A binder for this site on dihydrolipoyl dehydrogenase faced a mixed chemical problem: a largely helical surface where arginines and lysines lay beside exposed nonpolar side chains, so that charges had to be paired and greasy patches covered within a small area. All structures and outcomes described here were computed, and none was measured in an experiment.

The target sequence was: MESSYDMVVIGSGPGGYVAAIRAGQLGMKAAVVEREALGGTCLNWGCIPTKALLKNAEIVSYVRRSEEFGLKFDGFHADYSVAMARSRRVVDRNTRGVRFLLRKNNVDHIVGTGRLAGPNRVAIDPEGTVIEAKNIVIATGARPRSVPSLPVDGERIITSRESIVLTDLPSSMVIVGGGAIGVEFAYVYAMYGVEVTVVELLPRLVPNEDEDISAQLERSFGSHGIKIMTGAAVTGVQTRADGVTGR

The starting design, a 90-residue minibinder, was: GKLYIKDDIFEINGYVVDIEDAEDEDGNPMVKVYSFELSEEMERSLESFEEPDGDDLEIKEFPNLKEAQKYVKKLGKERGIEVPFADENN

In silico complex, binder last:
Amino acid sequence: MESSYDMVVIGSGPGGYVAAIRAGQLGMKAAVVEREALGGTCLNWGCIPTKALLKNAEIVSYVRRSEEFGLKFDGFHADYSVAMARSRRVVDRNTRGVRFLLRKNNVDHIVGTGRLAGPNRVAIDPEGTVIEAKNIVIATGARPRSVPSLPVDGERIITSRESIVLTDLPSSMVIVGGGAIGVEFAYVYAMYGVEVTVVELLPRLVPNEDEDISAQLERSFGSHGIKIMTGAAVTGVQTRADGVTGR
Amino acid sequence: GKLYIKDDIFEINGYVVDIEDAEDEDGNPMVKVYSFELSEEMERSLESFEEPDGDDLEIKEFPNLKEAQKYVKKLGKERGIEVPFADENN
């Protein structure tokens, strides 16, 4: 660790580690400050593992339609624990690639929580060391949201952070929110045999997308047995010994 | 052939090799060697991080560093490269 850098990246999200590697390739003194895993939330608990799981789910979908391609099976079994293990291996490979490229390009990885301590100063917690930076990049990512009527307990009411590493699937699940994250997990879980219901407050799934895209997605979900409740909200939850009951 | 060495991480003709201390299921010390291909094109463009295609990650387990280093030398020899280790000939 040096006392001054041309660039300091706080966090290690994809935009940040790319900038840091590029800076090192150009001969700049650069550092990445990261307490958790290199690659940040997106690489480790976000879009990368989700895309890996979606690839597995797509393969299951093709196997289910195999006769239209001239293939016939005497049944098949889709093992979600293997799919989860594969997604974590994809993450592991990519984080090691990031670590390799940082080292090869002489970019320092400073273990700690970075915070701004001035226009050209970064404090490294918990040690409290302050380093100077000509340029500062923020790549810390976003956190999952929760709603007051659905208190997250990490067991029966979970967020995408717990969902992305879940290995033991329930027989049924209600997904609250029909945005991109919700529909992605709905598809993955349905392909691996979970009875999935998606509840969306707005009148259609992926409401930020074109109506034609929403309609196509809703038709596809219906064909896979995914129940869709648009224009609906979950207003209460009761916890029971065998699960959770919502309204 | 190309050889890059920094600490416990290597590049052998486009293969990244990473040696890591670990523990087995019983808590005994061991060493893992991770390896995967990273082409020069992927390295320059960082494309390997845009598509989640990590099925090429190989993990080998060894009882100690000496056996792990022996394996890494074998990988190098198979690719036409002699991989040195700092304390080998002292």

The binder laid its strands across the target's R96, R99, F100 and R103, while its first helix and the following loop reached toward V18, N94 and R86. A script chose the edits, making each on the template, meaning the best design so far.

The first step was M to Q at position 42, in the binder's first helix, where the methionine had no lasting contact with the target. The modelled interface improved, and this design became the template. The glutamine only grazed the target's R93, but the binder's L46 shifted from target V18 to G97 and V98 and gained a backbone hydrogen bond to Y17. A polar amide may have suited the arginine's neighbourhood better, letting the helix settle.

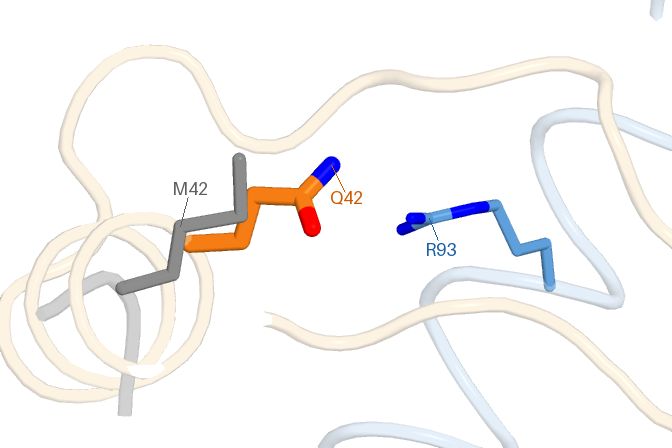
M to Q at position 42 beside target R93, with the old side chain in gray, the new one in orange and target residues in blue. Each close-up shows one of several predicted models, with close polar atoms joined by dashes; the text goes by what most predictions agree on, which may be fewer bonds.

Next came V to L at position 16 and D to R at position 18, both in the third strand. The valine had rested on target F100, and the aspartate had formed salt bridges with R96 and R99. The pair was predicted to destabilize the complex severely. No reliable pose emerged, so new contacts could not be read. Placing an arginine against arginines was the likely problem, although the leucine was not tested separately.

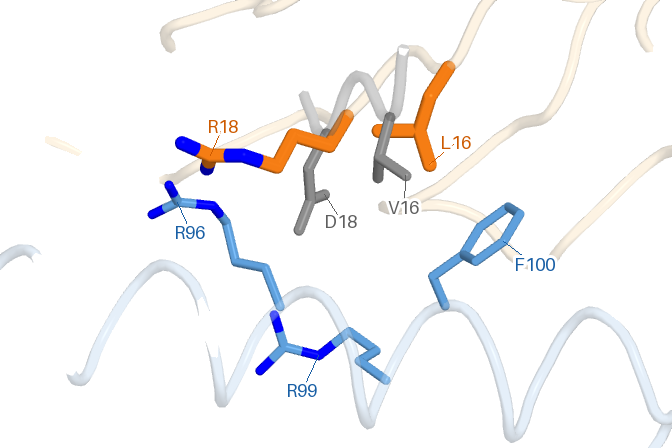
D to R at position 18 and V to L at position 16, with target R96, R99 and F100.

The third step changed F to M at position 49 and D to K at position 53, in the loop after the first helix. The phenylalanine had lain among target P14, Y17, C42, C47 and I48, and the aspartate's backbone had hydrogen-bonded to R93. This was a poorer predicted binder. The methionine kept P14 and I48 and reached L43 but left Y17 and the cysteines, while the lysine's backbone bonded to N94. Thinner coverage of this nonpolar pocket, or added positive charge near arginines, could have been responsible.

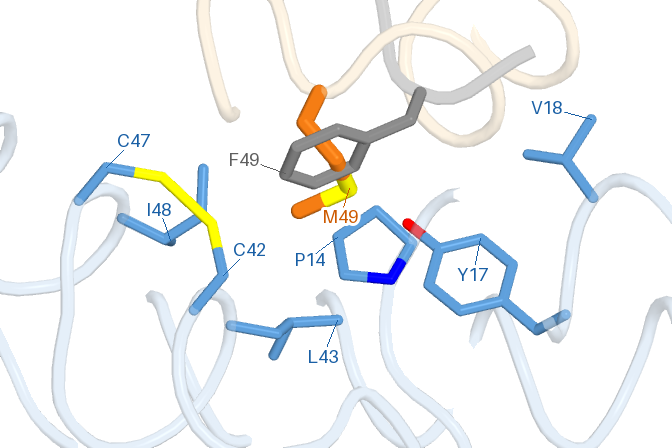
F to M at position 49, with target residues including P14, Y17, L43 and I48.

E to N at position 47 was then combined with P to I at position 52. The glutamate, in the first helix, had hydrogen-bonded to target Q25 and leaned on L101, and the loop proline had touched I48. The modelled interface deteriorated. The asparagine merely brushed V18, I21 and L101, and the isoleucine lay against R93, with a backbone bond to N94. The shorter asparagine apparently could not reach Q25, and removing proline may also have loosened the loop.

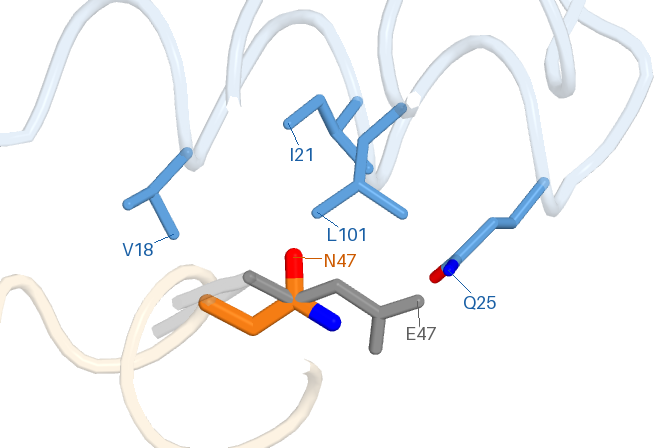
E to N at position 47, with target V18, I21, Q25 and L101.

Step five made F to S at position 36 and E to H at position 47. The fourth-strand phenylalanine had covered target R93, R96 and G97, and the glutamate had engaged Q25 and L101. Together the edits were predicted to be very harmful. Serine retained only R93, and histidine turned to V18. Glycine leaves a shallow opening on a helix that a ring can cover and serine cannot, a plausible cost on top of losing Q25.

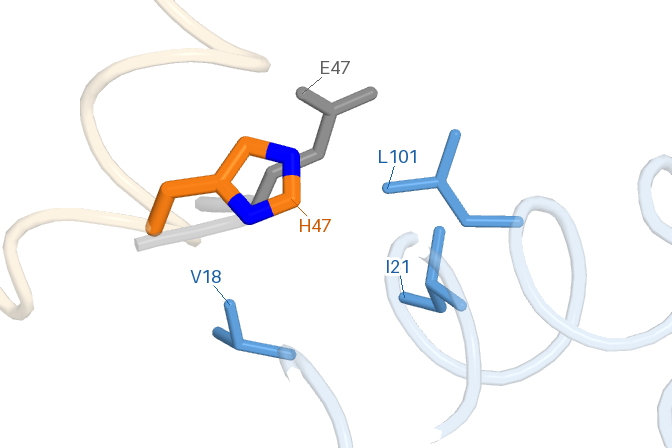
E to H at position 47, with target V18, I21 and L101 and the old binder superimposed on the new pose.

The sixth step changed F to G at position 49 and E to F at position 51. The old phenylalanine had occupied the target pocket around P14, Y17 and I48, whereas the glutamate had had no regular partner. The result was a better predicted binder and the new template. Glycine scarcely touched the pocket, but the new ring contacted P14, Y17, L43, I48 and N94, and the binder's Q42 now hydrogen-bonded to R93. The aromatic anchor had effectively moved along the loop. Glycine probably made room for it and removing the glutamate may have helped, but neither edit was isolated.

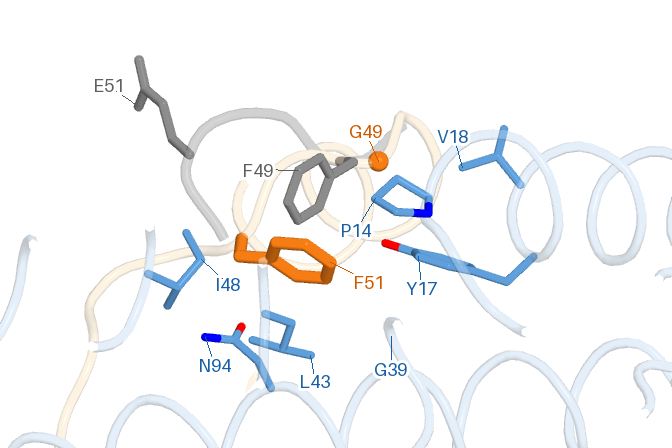
F to G at position 49 and E to F at position 51, with target residues including P14, Y17, L43, I48 and N94.

Q to A at position 42 and E to P at position 47 followed, replacing the helix residues that hydrogen-bonded to target R93 and Q25. The modelled interface deteriorated sharply. Alanine made no persistent contact and proline only skimmed V18. The binder's L46 also lost its backbone bond to Y17, and its F51 lost P14. Proline lacks a backbone amide hydrogen and may have distorted the helix leading into the anchor.

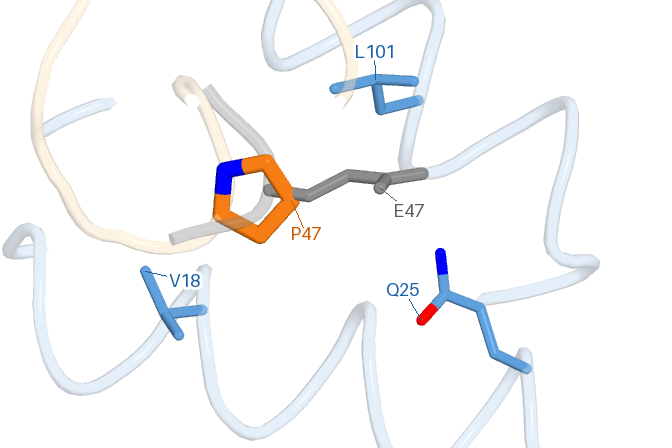
E to P at position 47, with target V18, Q25 and L101.

Step eight paired L to I at position 46 with P to F at position 84. The helical leucine had touched target G97 and L101 and bonded to Y17 through its backbone, while the loop proline had no partner on the target. The edits were predicted to be harmless, without benefit, and the template stayed. Isoleucine preserved those contacts and added packing against Y17 and V98, and the phenylalanine remained unengaged. Either aliphatic shape seemed to fit this nonpolar patch.

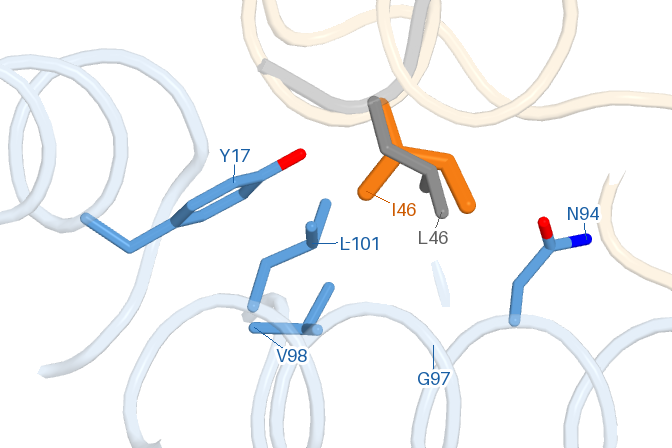
L to I at position 46, with target Y17, N94, G97, V98 and L101.

In the second strand, E to W at position 11 replaced a residue that touched target F100 and formed a salt bridge with K104. Predicted binding was essentially unchanged. Tryptophan kept F100 and gave up the bridge, suggesting that this ion pair was dispensable or was offset by the larger ring.

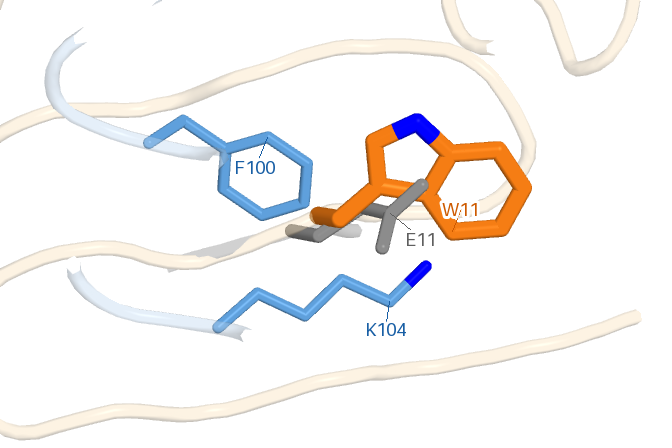
E to W at position 11, with target F100 and K104.

The tenth step made K to E at position 6 and G to N at position 49. The first-strand lysine had lain along target R103 and hydrogen-bonded to N106, and the glycine had lightly brushed P14, Y17 and V18. This was a much poorer predicted binder. The glutamate found no partner despite the basic surroundings, and the asparagine pressed against P14. Lost lysine contacts or a polar side chain crowding the anchor's pocket could each have contributed.

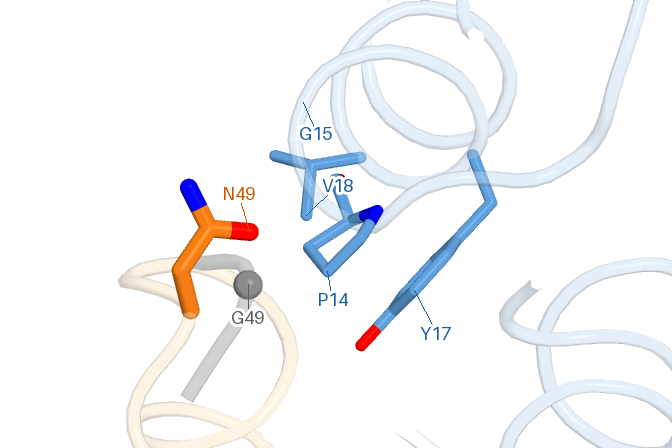
G to N at position 49, with target P14, G15, Y17 and V18.

L to H at position 46 came with F to V at position 51. The leucine had covered target G97 and L101, and the phenylalanine had filled the pocket lined by P14, Y17, L43 and I48. The combination was predicted to destabilize the complex. Histidine kept L101 and bonded to Q25 through its backbone, while valine moved to G97 and V98 with a backbone bond to Y17. The segment had shifted, perhaps because valine was too small to hold the pocket.

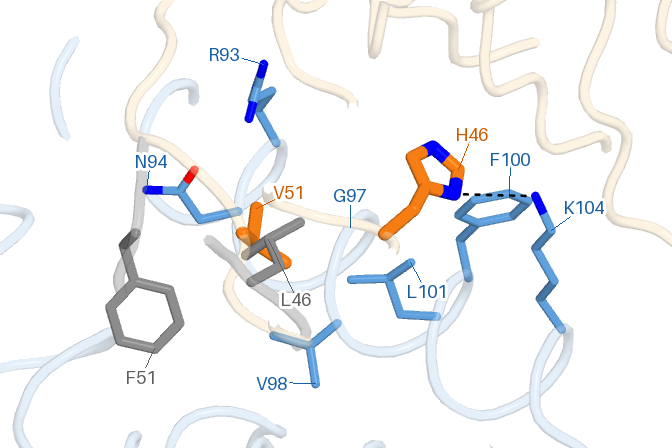
F to V at position 51 and L to H at position 46, with target residues including G97, V98 and L101 and the old binder superimposed on the new pose.

Step twelve changed E to L at position 37 and D to E at position 55. The fourth-strand glutamate had bonded to target R93 through its backbone, and the loop aspartate had a salt bridge to R86 and a backbone bond to R89. The modelled interface was about as good as before. Leucine kept the R93 bond, which needed no particular side chain, and the new glutamate kept the R86 bridge, though not the R89 bond.

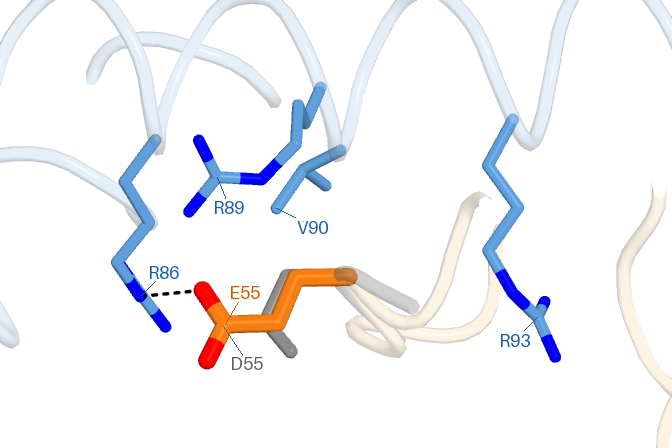
D to E at position 55, with target R86, R89, V90 and R93.

E to Q at position 43 altered a helix residue that touched target L101 and paired with K104. The edit was predicted to be neutral. Glutamine stayed against L101 and replaced the salt bridge with a hydrogen bond, so a formal charge seemed unnecessary here.

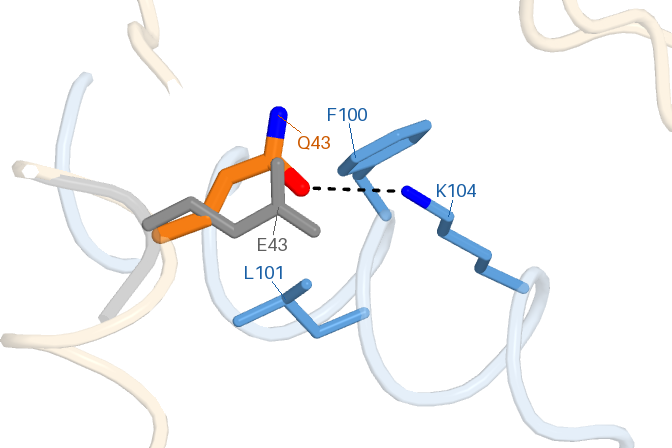
E to Q at position 43, with target F100, L101 and K104.

Step fourteen was F to E at position 36, where the ring had lain over target R93, R96 and G97. The modelled interface deteriorated. Glutamate touched only R93 and formed no salt bridge. Like the earlier serine, it left R96 and G97 uncovered, and this single edit suggested that a broad nonpolar face mattered more here than complementary charge.

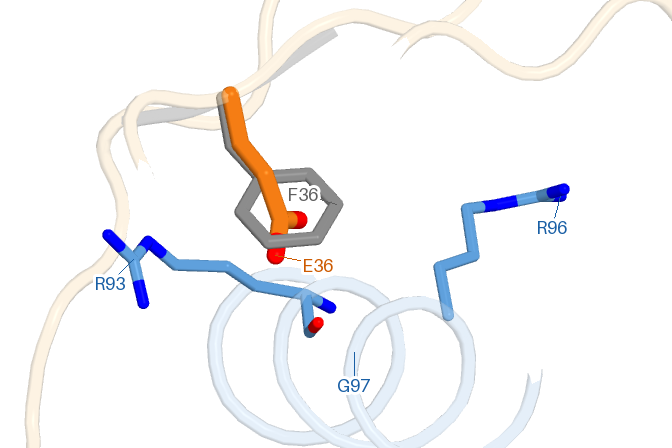
F to E at position 36, with target R93, R96 and G97.

F to I at position 51 and D to W at position 56 came next. The phenylalanine had been the pocket anchor, and the loop aspartate had formed a salt bridge with target R93. These edits were predicted to be harmful. Isoleucine contacted the target's I48, K51 and V90 but, like valine, missed P14 and L43, while tryptophan lay against R93 without pairing its charge. Either loss could have accounted for the result.

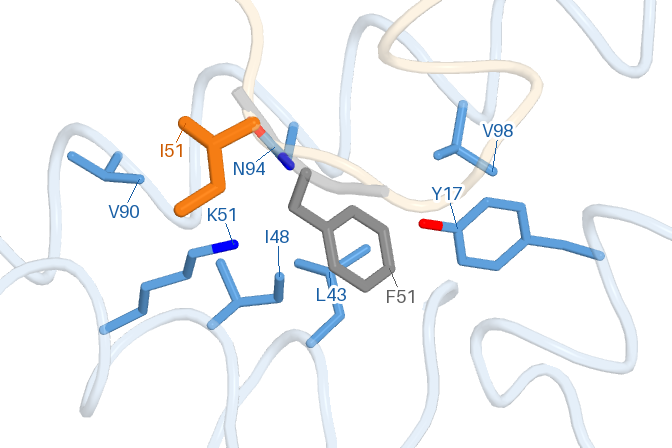
F to I at position 51, with target residues including Y17, L43, I48, K51 and V90.

Q to R at position 69 changed a residue in the second helix that made no sustained target contact. The design was neither a better nor a poorer predicted binder. The arginine also stayed clear of the target, presumably too distant for its charge to matter.

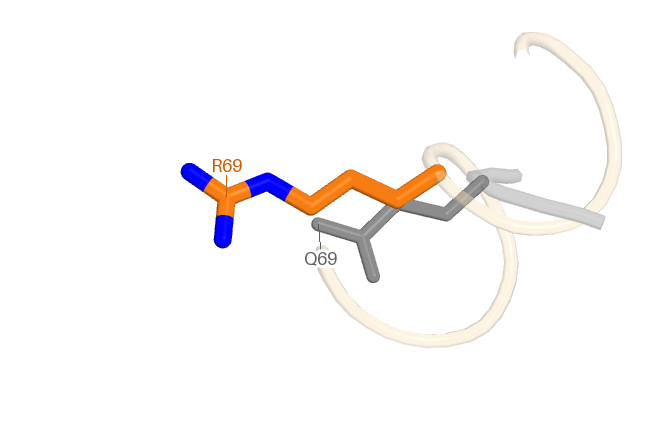
Q to R at position 69, with no target residue near enough to be drawn.

In the fourth strand, Y to F at position 34 removed a hydroxyl from a residue that both touched and hydrogen-bonded to target R96. This was predicted to be harmless, and the template was kept. The ring stayed against the arginine, so the hydrogen bond had apparently added little.

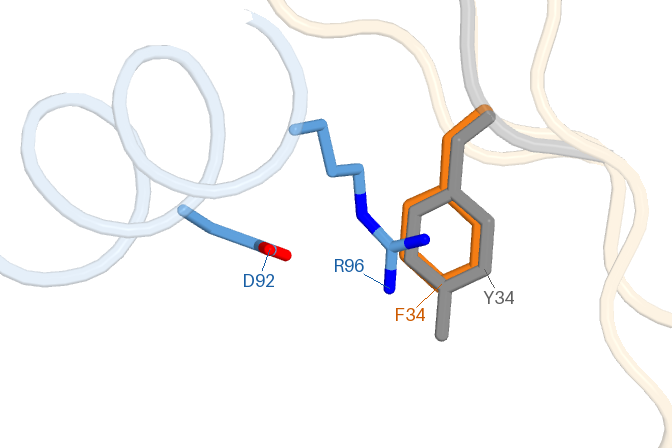
Y to F at position 34, with target D92 and R96.

Step eighteen combined I to W at position 9 with D to E at position 55. The second-strand isoleucine had nestled among target R99, F100 and R103, and the aspartate had engaged R86 and R89. The pair was predicted to destabilize the complex. Glutamate preserved the aspartate's contacts, whereas tryptophan left R99 for K104, and the binder's Y4 and K6 lost contacts with R103. Because the same glutamate had been tolerated earlier, the bulky tryptophan was the likelier cause.

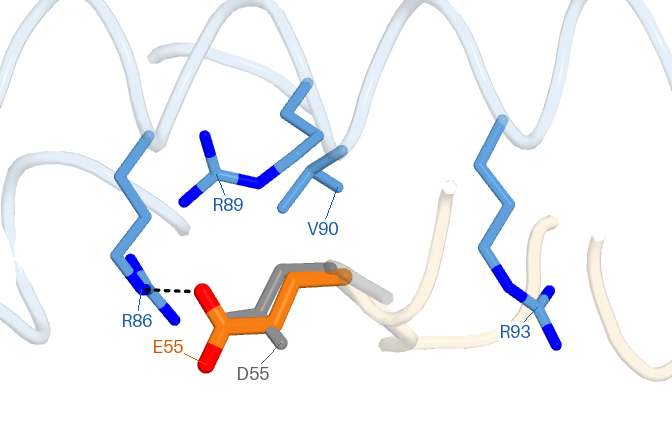
D to E at position 55, with target R86, R89, V90 and R93.

The best design overall was the template from step six, carrying M to Q at position 42, F to G at position 49 and E to F at position 51. It was a much better predicted binder than the start, with a confidently modelled interface.

Its sequence was: GKLYIKDDIFEINGYVVDIEDAEDEDGNPMVKVYSFELSEEQERSLESGEFPDGDDLEIKEFPNLKEAQKYVKKLGKERGIEVPFADENN

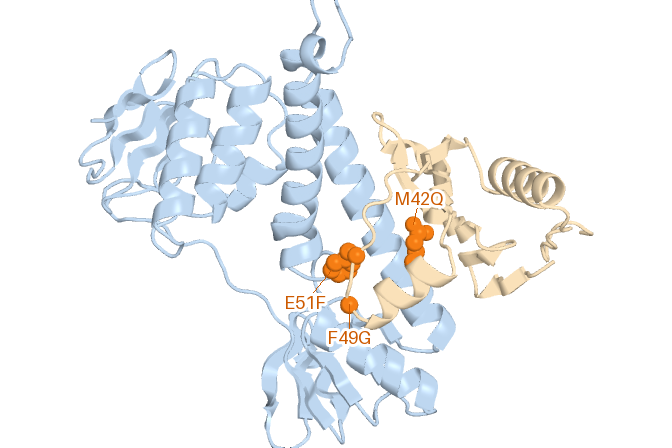
The whole final complex, with the target in pale blue, the binder in pale orange and the side chains that differ from the start as orange spheres.

The predictions favored aromatic rings at two binder positions: 51, in the target's P14, Y17, L43 and I48 pocket, with glycine nearby at 49; and 36, over R93, R96 and G97. They favored modest aliphatic side chains at 9 and 46, against target F100 and L101, and glutamine over methionine at 42. The best design also kept acids at 18, 55 and 56 facing target arginines, glutamate at 47 reaching Q25, and lysine at 6, though these were altered only alongside other edits. Positions 11, 37, 43 and 69 tolerated the changes tried, and 34 did without its hydroxyl. The predictions argued against a polar replacement at 36 and, less conclusively, against positive charge facing the arginines, proline in the first helix, extra bulk at 9 and a smaller anchor at 51.